The target is a DUF3019 domain-containing protein from Vibrio, possibly just one domain of it. Its binding site consists mainly of strands and adjoining loops, mixing hydrophobic, polar and charged side chains. The binder is a nanobody, numbered sequentially along its chain. All structures here are computed, and the binding outcomes are judged from their interfaces rather than measured.

Target sequence: MTVPILLALFSLSGQGAVLDTPNYIVDIELHCAEGNVSCDNVTYKGVSKRSSNQIILKGHTLHRSCSDGKTPCQFVGYEFVNGKVQYRVFETGLLQVKNNHGVTLIEEQGQWNYDSTSGKE

Starting nanobody: QVQLQESGGGLVQAGGSLRLSCAAAGRTDSLYTMGWFRQAPGKEREFVGTMLLSRGSTYYADSVKGRFIISRDNAKNTVYLQMNSLKPEDTAVYYCAAVLEVSVDEVSGSYWGQGTQVTVSS

Here is the predicted structure of the unmutated complex.
């Protein structure tokens, strides 16, 4: 199975997975060993461009369901929970936040950005 | 517990340049972001740009991309906003804002300076 799309996240040597949306800067840090297909120790650090307020959440990588229920299928993004509120940050750059009634509180398309050190040379 | 002091505002002609400074004092060892907002008369305060201090990466509003550059001096806990190719639309009070890193599941507010006036004449 070739999942070279994850290569872009790993090949960003500055460990930078920052999503820049119209209203948010979302800093994603993975705290798992290299080579793992999935990670259950992911940090979401979100800063509002309107208020400069911050929230920090812990979550995990999100994959399509596999038929065997054990093998991670295609990586689709990250998921975090803050009480009854679900945060999802998709590899496509979509930030989605929903309450426990399925109401979308935030839905914004952003752009993934490399670590600033990538432009040094 | 963080105090922010802006400086460097003033009057400048369109097309000119100006550099703002924001010095942080107090509990600066846990600063997560330092950045800039601005507010023109009769308008809502708007985001200009910010730096994620842990990564050194910078992020800007579309209206200033390519013209404004945020940099820092780690030895002095100071962040700069270099404003180039200034336009009359850039006239505003510019505020420095900082966010401290908090524990997981905490929400934190931000710290703000008092603002510095930038006026761009045509």
């Amino acid at each position: 199975m070739t999942v070279p799309i994850l290569l872009a996240l790993f090949s960003l040597s500055g460990q930078g997975a920052v999503l820049d949306t119209p209203n948010y800067i979302v800093d994603i840090e993975l705290h798992c060993a290299e080579g793992n297909v999935s990670c259950d120790n992911v940090t979401y650090k979100g800063v509002s461009k309107r208020s400069s307020n911050q929230i920090i959440l812990k979550g995990h990588t999100l994959h399509r369901s596999c038929s065997d229920g054990k093998t991670p299928c295609q990586f689709v993004g990250y998921e975090f929970v803050n009480g009854k509120v679900q945060y999802r940050v998709f590899e496509t750059g979509l930030l989605q936040v929903k309450n426990n009634h399925g109401v979308t509180l935030i839905e914004e398309q952003g752009q993934w950005n490399y670590d600033s050190t990538s432009g040094k040379e | 517990q963080v105090q922010l002091q802006e400086s460097g505002g003033g009057l400048v002609q369109a097309g000119g340049s100006l550099r703002l400074s924001c010095a942080a004092a107090g509990r600066t060892d846990s600063l997560y972001t330092m950045g800039w907002f601005r507010q023109a008369p009769g308008k809502e305060r708007e985001f200009v740009g910010t730096m994620l201090l842990s990564r050194g990466s910078t992020y800007y509003a579309d209206s200033v991309k390519g013209r404004f550059i945020i940099s820092r001096d780690n030895a002095k806990n100071t962040v700069y906003l270099q404003m180039n190719s200034l336009k009359p639309e850039d006239t505003a009070v510019y505020y420095c804002a900082a966010v401290l890193e908090v524990s997981v599941d905490e929400v934190s507010g931000s710290y703000w300076g008092q603002g510095t006036q930038v006026t761009v004449s045509s």

At the start, the binder's CDR2 loop covers target Val18, Ile25 and Asp27, while CDR3 runs along target Ser51 to Leu57. Each variant is compared with the reference, the best design so far, beginning with this one. Mutations always refer to the binder.

## Variant 1: positions 57 and 101

Changing serine 57 to tyrosine and glutamate 101 to aspartate is predicted to impair binding greatly. In CDR2, the new ring reaches target Val18, Asp20 and Asn113, where serine had no steady contact. Asp101 in CDR3 keeps the salt bridge to target Lys45. However, binder Leu52 and Arg55 stop packing against target Asp27, so the new contacts may come at their neighbours' expense.

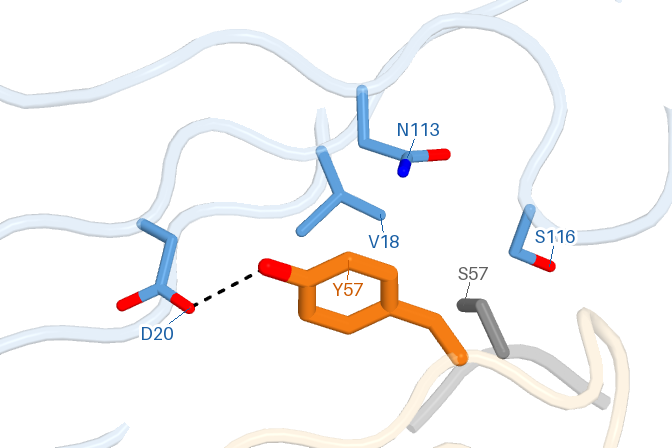
Serine 57 to tyrosine near target Val18, Asp20 and Asn113, with the old side chain gray, the new one orange and target residues blue. Only one of the repeated predictions is pictured each time, with dashes for its possible hydrogen bonds; some don't hold up in repeat predictions, and the text doesn't count them.

## Variant 2: positions 105, 107 and 108

Three CDR3 mutations, aspartate 105 to glycine, valine 107 to tyrosine and serine 108 to glycine, are together predicted to improve binding. Positions 105 and 108 keep their backbone hydrogen bonds to target Ile56 and Gln54, which need no side chain. Tyrosine offers target Ile55 a broader surface than valine, though no single mutation can be credited. This becomes the reference.

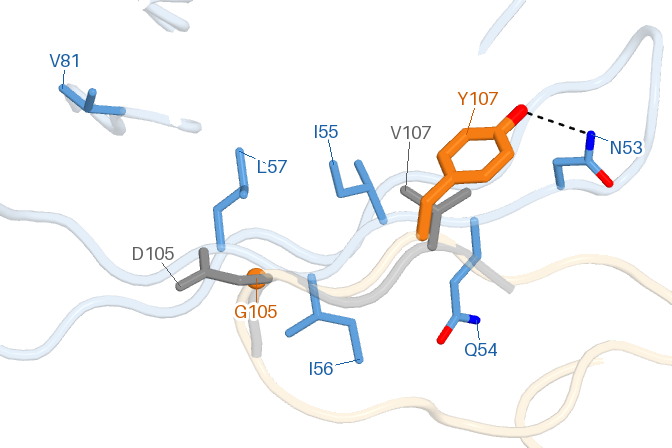
Valine 107 to tyrosine and aspartate 105 to glycine beside target Asn53 to Leu57.

## Variant 3: positions 107 and 110

A large predicted impairment follows from tyrosine 107 to valine with serine 110 to glutamate. Valine loses steady contact with target Ile55. At the end of CDR3, Ser110 hydrogen-bonded to the backbone of target Ser51 and lay against Ser52, but the longer, charged glutamate only grazes them.

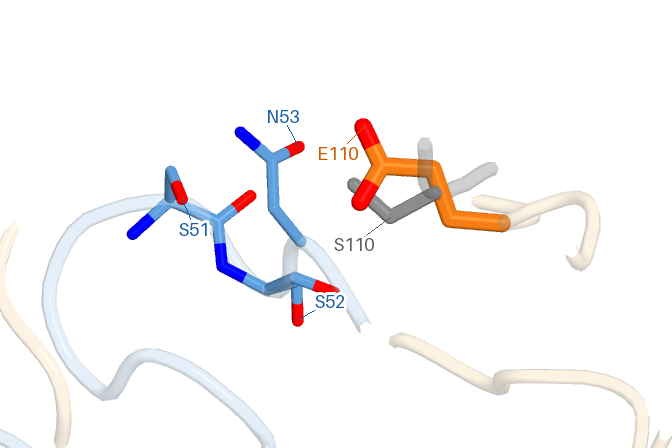
Serine 110 to glutamate near target Ser51, Ser52 and Asn53.

## Variant 4: positions 100 and 110

Leucine 100 to isoleucine with serine 110 to aspartate is predicted to impair binding severely. Position 100 in CDR3 still just brushes target Gln54, but binder Val102 loses its hold on Gln54 and Ile56. Aspartate, like glutamate, forfeits serine's hydrogen bond, suggesting that this target loop suits a small neutral partner.

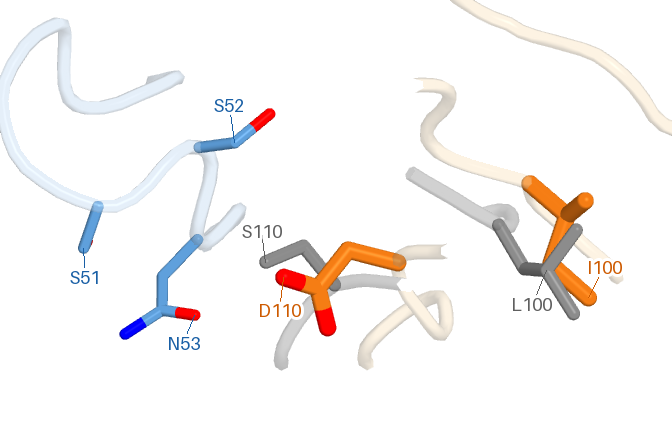
Serine 110 to aspartate and leucine 100 to isoleucine, with target Ser51, Ser52 and Asn53.

## Variant 5: positions 105 and 107

Predicted binding is essentially unchanged by glycine 105 to asparagine and tyrosine 107 to leucine. Asparagine preserves the backbone bond to target Ile56. Leucine gives up Ile55, while binder Val104 gains Ile56, which may compensate. The reference stays.

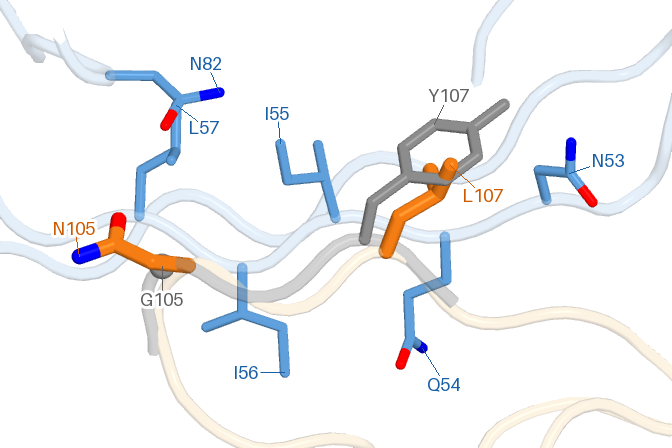
Glycine 105 to asparagine and tyrosine 107 to leucine along target Asn53 to Leu57.

## Variant 6: positions 55, 59 and 106

Arginine 55 to glycine, tyrosine 59 to phenylalanine and glutamate 106 to threonine are predicted to impair binding greatly. Glycine erases CDR2's salt bridge to target Asp27, its hydrogen bond to the Ile28 backbone and some packing on Val18. Phe59, lacking a hydroxyl, loses target Asn113. Thr106 makes a backbone bond to target Ile56, so the CDR2 losses seem the likelier cause.

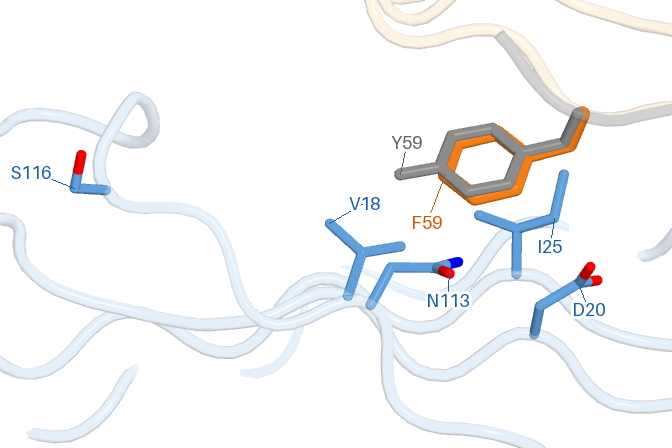
Tyrosine 59 to phenylalanine near target Val18, Asp20, Ile25 and Asn113.

## Variant 7: positions 103 and 107

With serine 103 to leucine and tyrosine 107 to tryptophan, binding is predicted to be much impaired. Position 103 in CDR3 remains marginal, and tryptophan covers target Gln54 as well as Ile55. Binder Tyr59 loses its hydrogen bond to target Asn113, and framework Trp112 leaves target Ser52, but the contacts do not clearly explain so large a drop.

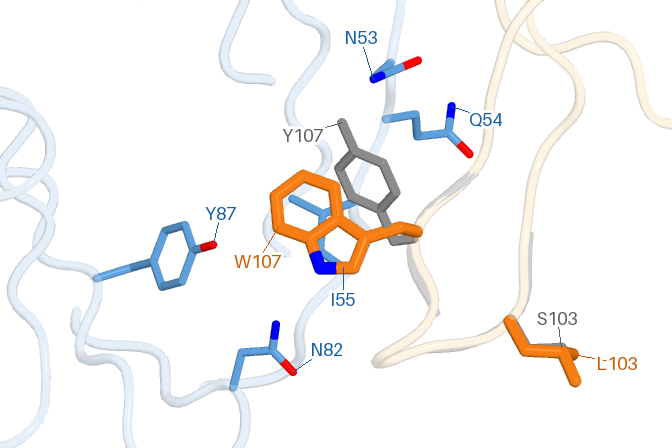
Tyrosine 107 to tryptophan and serine 103 to leucine, with target Asn53, Gln54 and Ile55.

## Variant 8: positions 100 and 108

Changing leucine 100 to phenylalanine and glycine 108 to leucine is predicted to impair binding sharply. Both positions keep their previous contacts with target Gln54. Yet binder Glu101 loses target Ile56 and Val102 loses Gln54, so the added bulk may disturb how CDR3 lies.

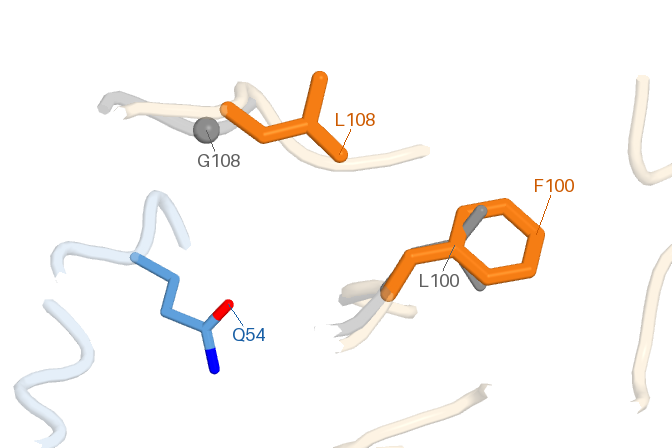
Glycine 108 to leucine and leucine 100 to phenylalanine around target Gln54.

## Variant 9: positions 50, 55 and 107

Threonine 50 to valine, arginine 55 to methionine and tyrosine 107 to arginine are predicted to impair binding. Position 50 in CDR2 stays peripheral, and Arg107 still packs against target Ile55. Methionine touches target Ser116 but cannot reproduce arginine's bonds to Asp27 and Ile28, which plausibly explains the loss.

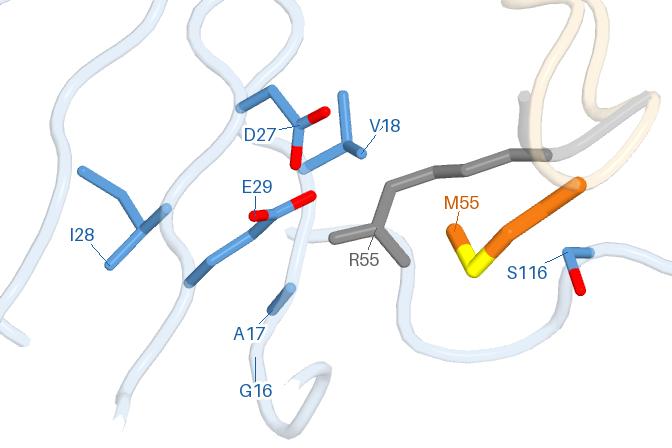
Arginine 55 to methionine near target Val18, Asp27, Ile28 and Ser116.

## Variant 10: positions 33 and 101

The pairing of threonine 33 to tryptophan with glutamate 101 to glutamine is predicted to impair binding. Tryptophan in CDR1 adds packing on target Val47 and Ser52, but neutral glutamine loses the salt bridge to Lys45. Charge may matter here, although variant 1 shows that keeping the bridge is no guarantee.

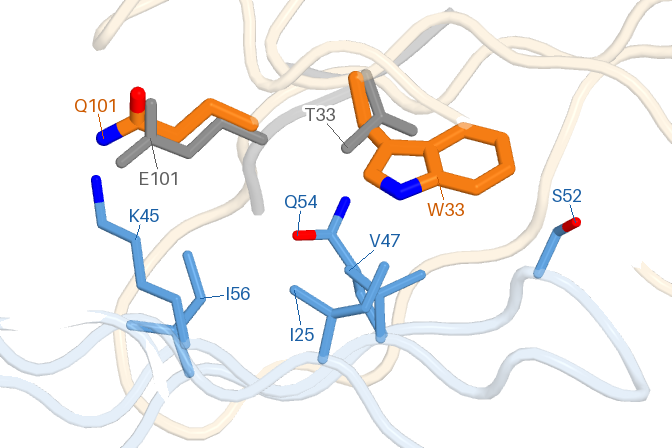
Glutamate 101 to glutamine and threonine 33 to tryptophan, with target Lys45, Val47 and Ser52.

## Variant 11: positions 99 and 102

Valine 99 to leucine and valine 102 to isoleucine are predicted to improve binding. The longer Leu99 trades target Ser52 for Val47, a better hydrophobic match, and keeps Gln54. Ile102 still packs against target Gln54 and Ile56, while the backbone hydrogen bond to Gln54 passes to binder Leu100. These modest CDR3 enlargements probably fill the interface better, and the variant becomes the reference.

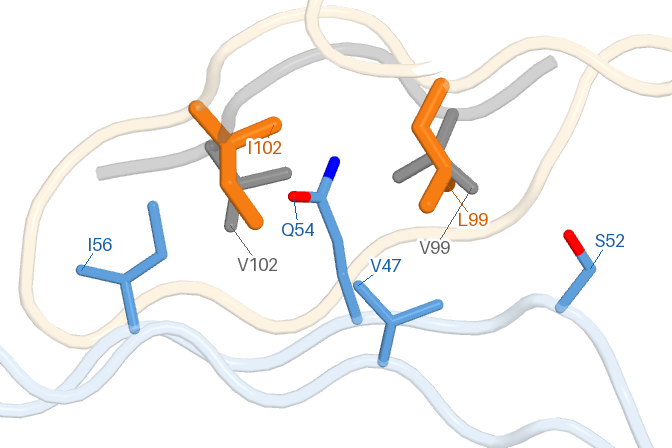
Valine 99 to leucine and valine 102 to isoleucine against target Val47, Ser52, Gln54 and Ile56.

## Variant 12: positions 32, 102 and 103

Tyrosine 32 to arginine, isoleucine 102 to tyrosine and serine 103 to leucine are predicted to impair binding severely. The variant cannot be placed reliably on the target, so its contacts are unknown. In the reference, Tyr32 in CDR1 hydrogen-bonds to target Asp27 and rests on Lys45. That lysine might repel an arginine, and a ring at 102 might crowd the strand.

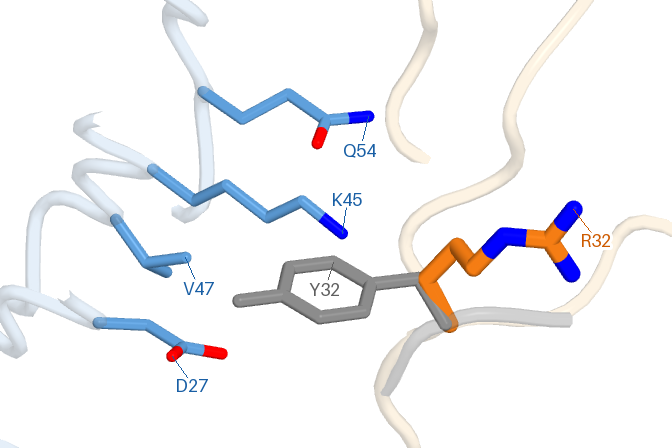
Tyrosine 32 to arginine, laid onto the earlier design's pose, near target Asp27 and Lys45.

## Variant 13: positions 50, 59 and 107

Binding is predicted to be greatly impaired by threonine 50 to serine, tyrosine 59 to glutamate and tyrosine 107 to aspartate. Again, no trustworthy arrangement emerges. Acids replace two rings that covered target Val18, Ile25 and Ile55, and Glu59 could also be repelled by target Asp20.

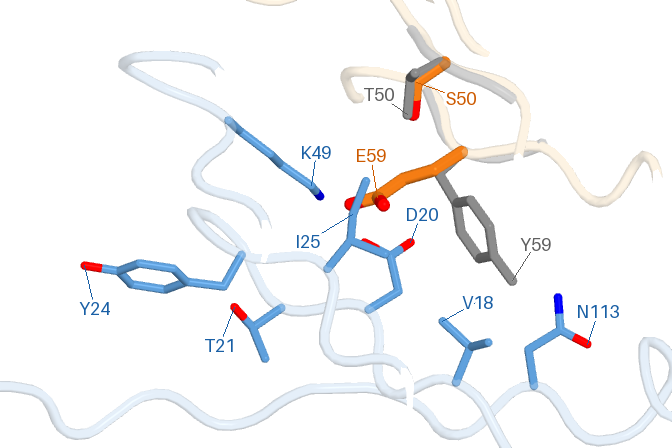
Tyrosine 59 to glutamate and threonine 50 to serine, laid onto the earlier design's pose, near target Val18, Asp20 and Ile25.

## Variant 14: positions 56, 105 and 107

Glycine 56 to arginine, glycine 105 to aspartate and tyrosine 107 to glutamine leave predicted binding about the same. Arg56 in CDR2 gains a salt bridge to target Glu121, and Asp105 keeps the backbone bond. Gln107 retains target Ile55 but loses tyrosine's hydrogen bond to Asn53. These changes may cancel, and none is kept.

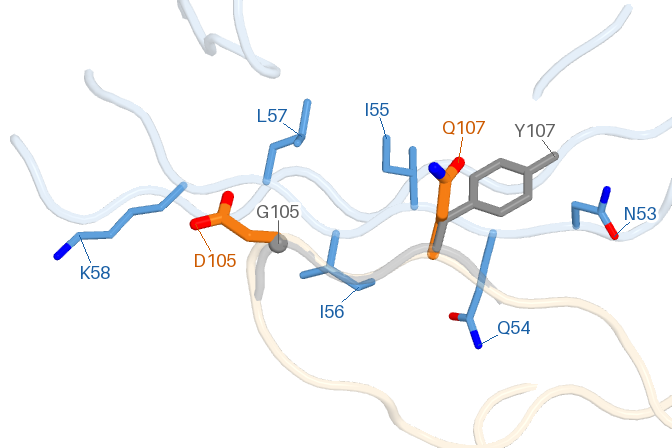
Tyrosine 107 to glutamine and glycine 105 to aspartate beside target Asn53 to Lys58.

## Variant 15: positions 32, 57 and 100

Together, tyrosine 32 to serine, serine 57 to leucine and leucine 100 to serine are predicted to impair binding greatly. Ser32 hydrogen-bonds to target Lys45 but no longer reaches Asp27. Leu57 touches target Asp115, and Ser100 keeps its bond to Gln54. Binder Glu106 and Gly108 lose their backbone-to-backbone bonds, suggesting that CDR3 loosens from the target strand.

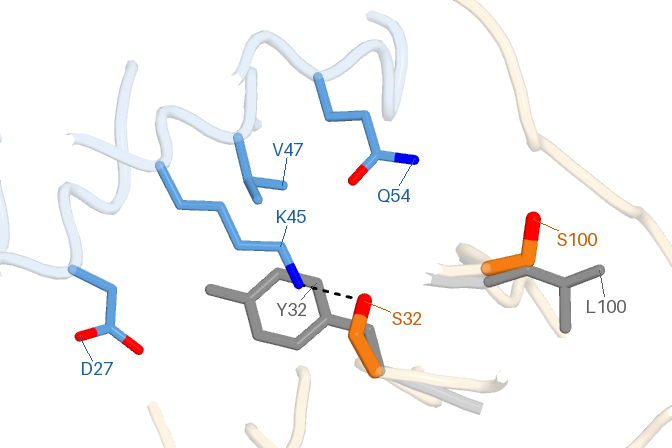
Tyrosine 32 to serine and leucine 100 to serine, with target Asp27, Lys45 and Gln54.

## Variant 16: positions 106 and 107

Little change in binding is predicted for glutamate 106 to serine with tyrosine 107 to threonine. Serine maintains the backbone bond to target Ile56, and threonine still meets Ile55 while losing Asn53. An aromatic ring at 107 thus appears dispensable here. The reference is retained.

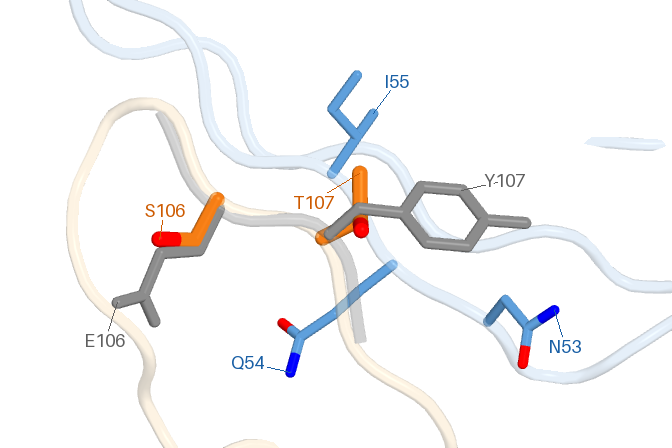
Tyrosine 107 to threonine and glutamate 106 to serine near target Asn53, Gln54 and Ile55.

## Variant 17: positions 52, 100 and 106

Leucine 52 to valine, leucine 100 to histidine and glutamate 106 to leucine are predicted to impair binding strongly. His100 and Leu106 preserve their backbone bonds. The shorter Val52 loses target Val18 and Ile25 and only skims Asp27, probably leaving a gap under CDR2.

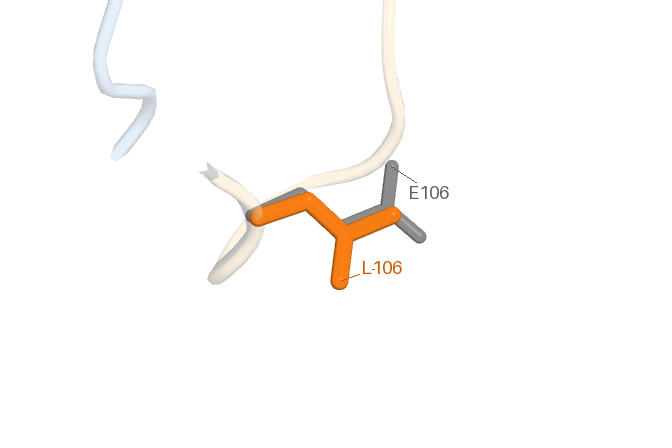
Glutamate 106 to leucine, with no target residue close enough to be drawn.

## What the target wants

The best design is variant 11, which carries Leu99, Ile102, Gly105, Tyr107 and Gly108. It is predicted to improve binding greatly over the start, with a confidently modelled interface.

Final nanobody: QVQLQESGGGLVQAGGSLRLSCAAAGRTDSLYTMGWFRQAPGKEREFVGTMLLSRGSTYYADSVKGRFIISRDNAKNTVYLQMNSLKPEDTAVYYCAALLEISVGEYGGSYWGQGTQVTVSS

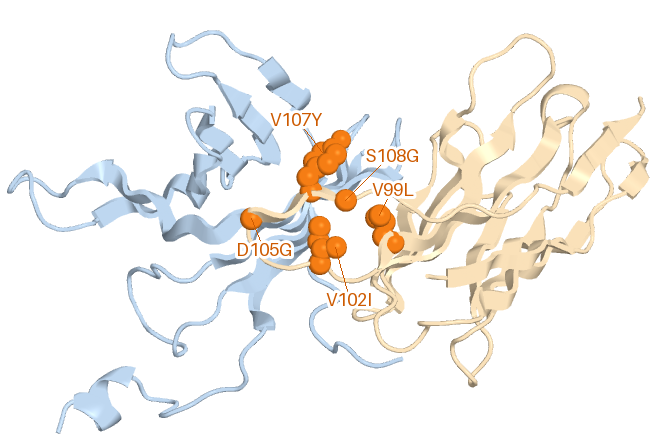
The final complex, with the target pale blue, the binder pale orange and side chains that differ from the start as orange spheres.

Because mutations come in groups, the preferences at single positions are inferences. Around target Val18, Ile25 and Asp27, the predictions favor keeping the binder's hydrophobic Leu52 and aromatic Tyr59, with Tyr32 and positively charged Arg55 bonding to the aspartate. Framework Phe37, Phe47 and Trp112 add packing on target Lys49 and Ser52.

In CDR3, they favor medium aliphatic side chains at 99 and 102, against target Val47, Gln54 and Ile56, and a small hydroxyl at 110. Binder positions 105, 106 and 108 bond to the target strand through their backbones. Positions 105 and 106 accept several small or polar residues, and 107 tolerates tyrosine, leucine, glutamine or threonine. Leu100 and Glu101 seem best retained, since every variant altering either fares worse.

The predictions argue against acids at 59 or 110, extra bulk at 103 or 108, shortening the side chain at 32 or 52, and removing the positive charge at 55.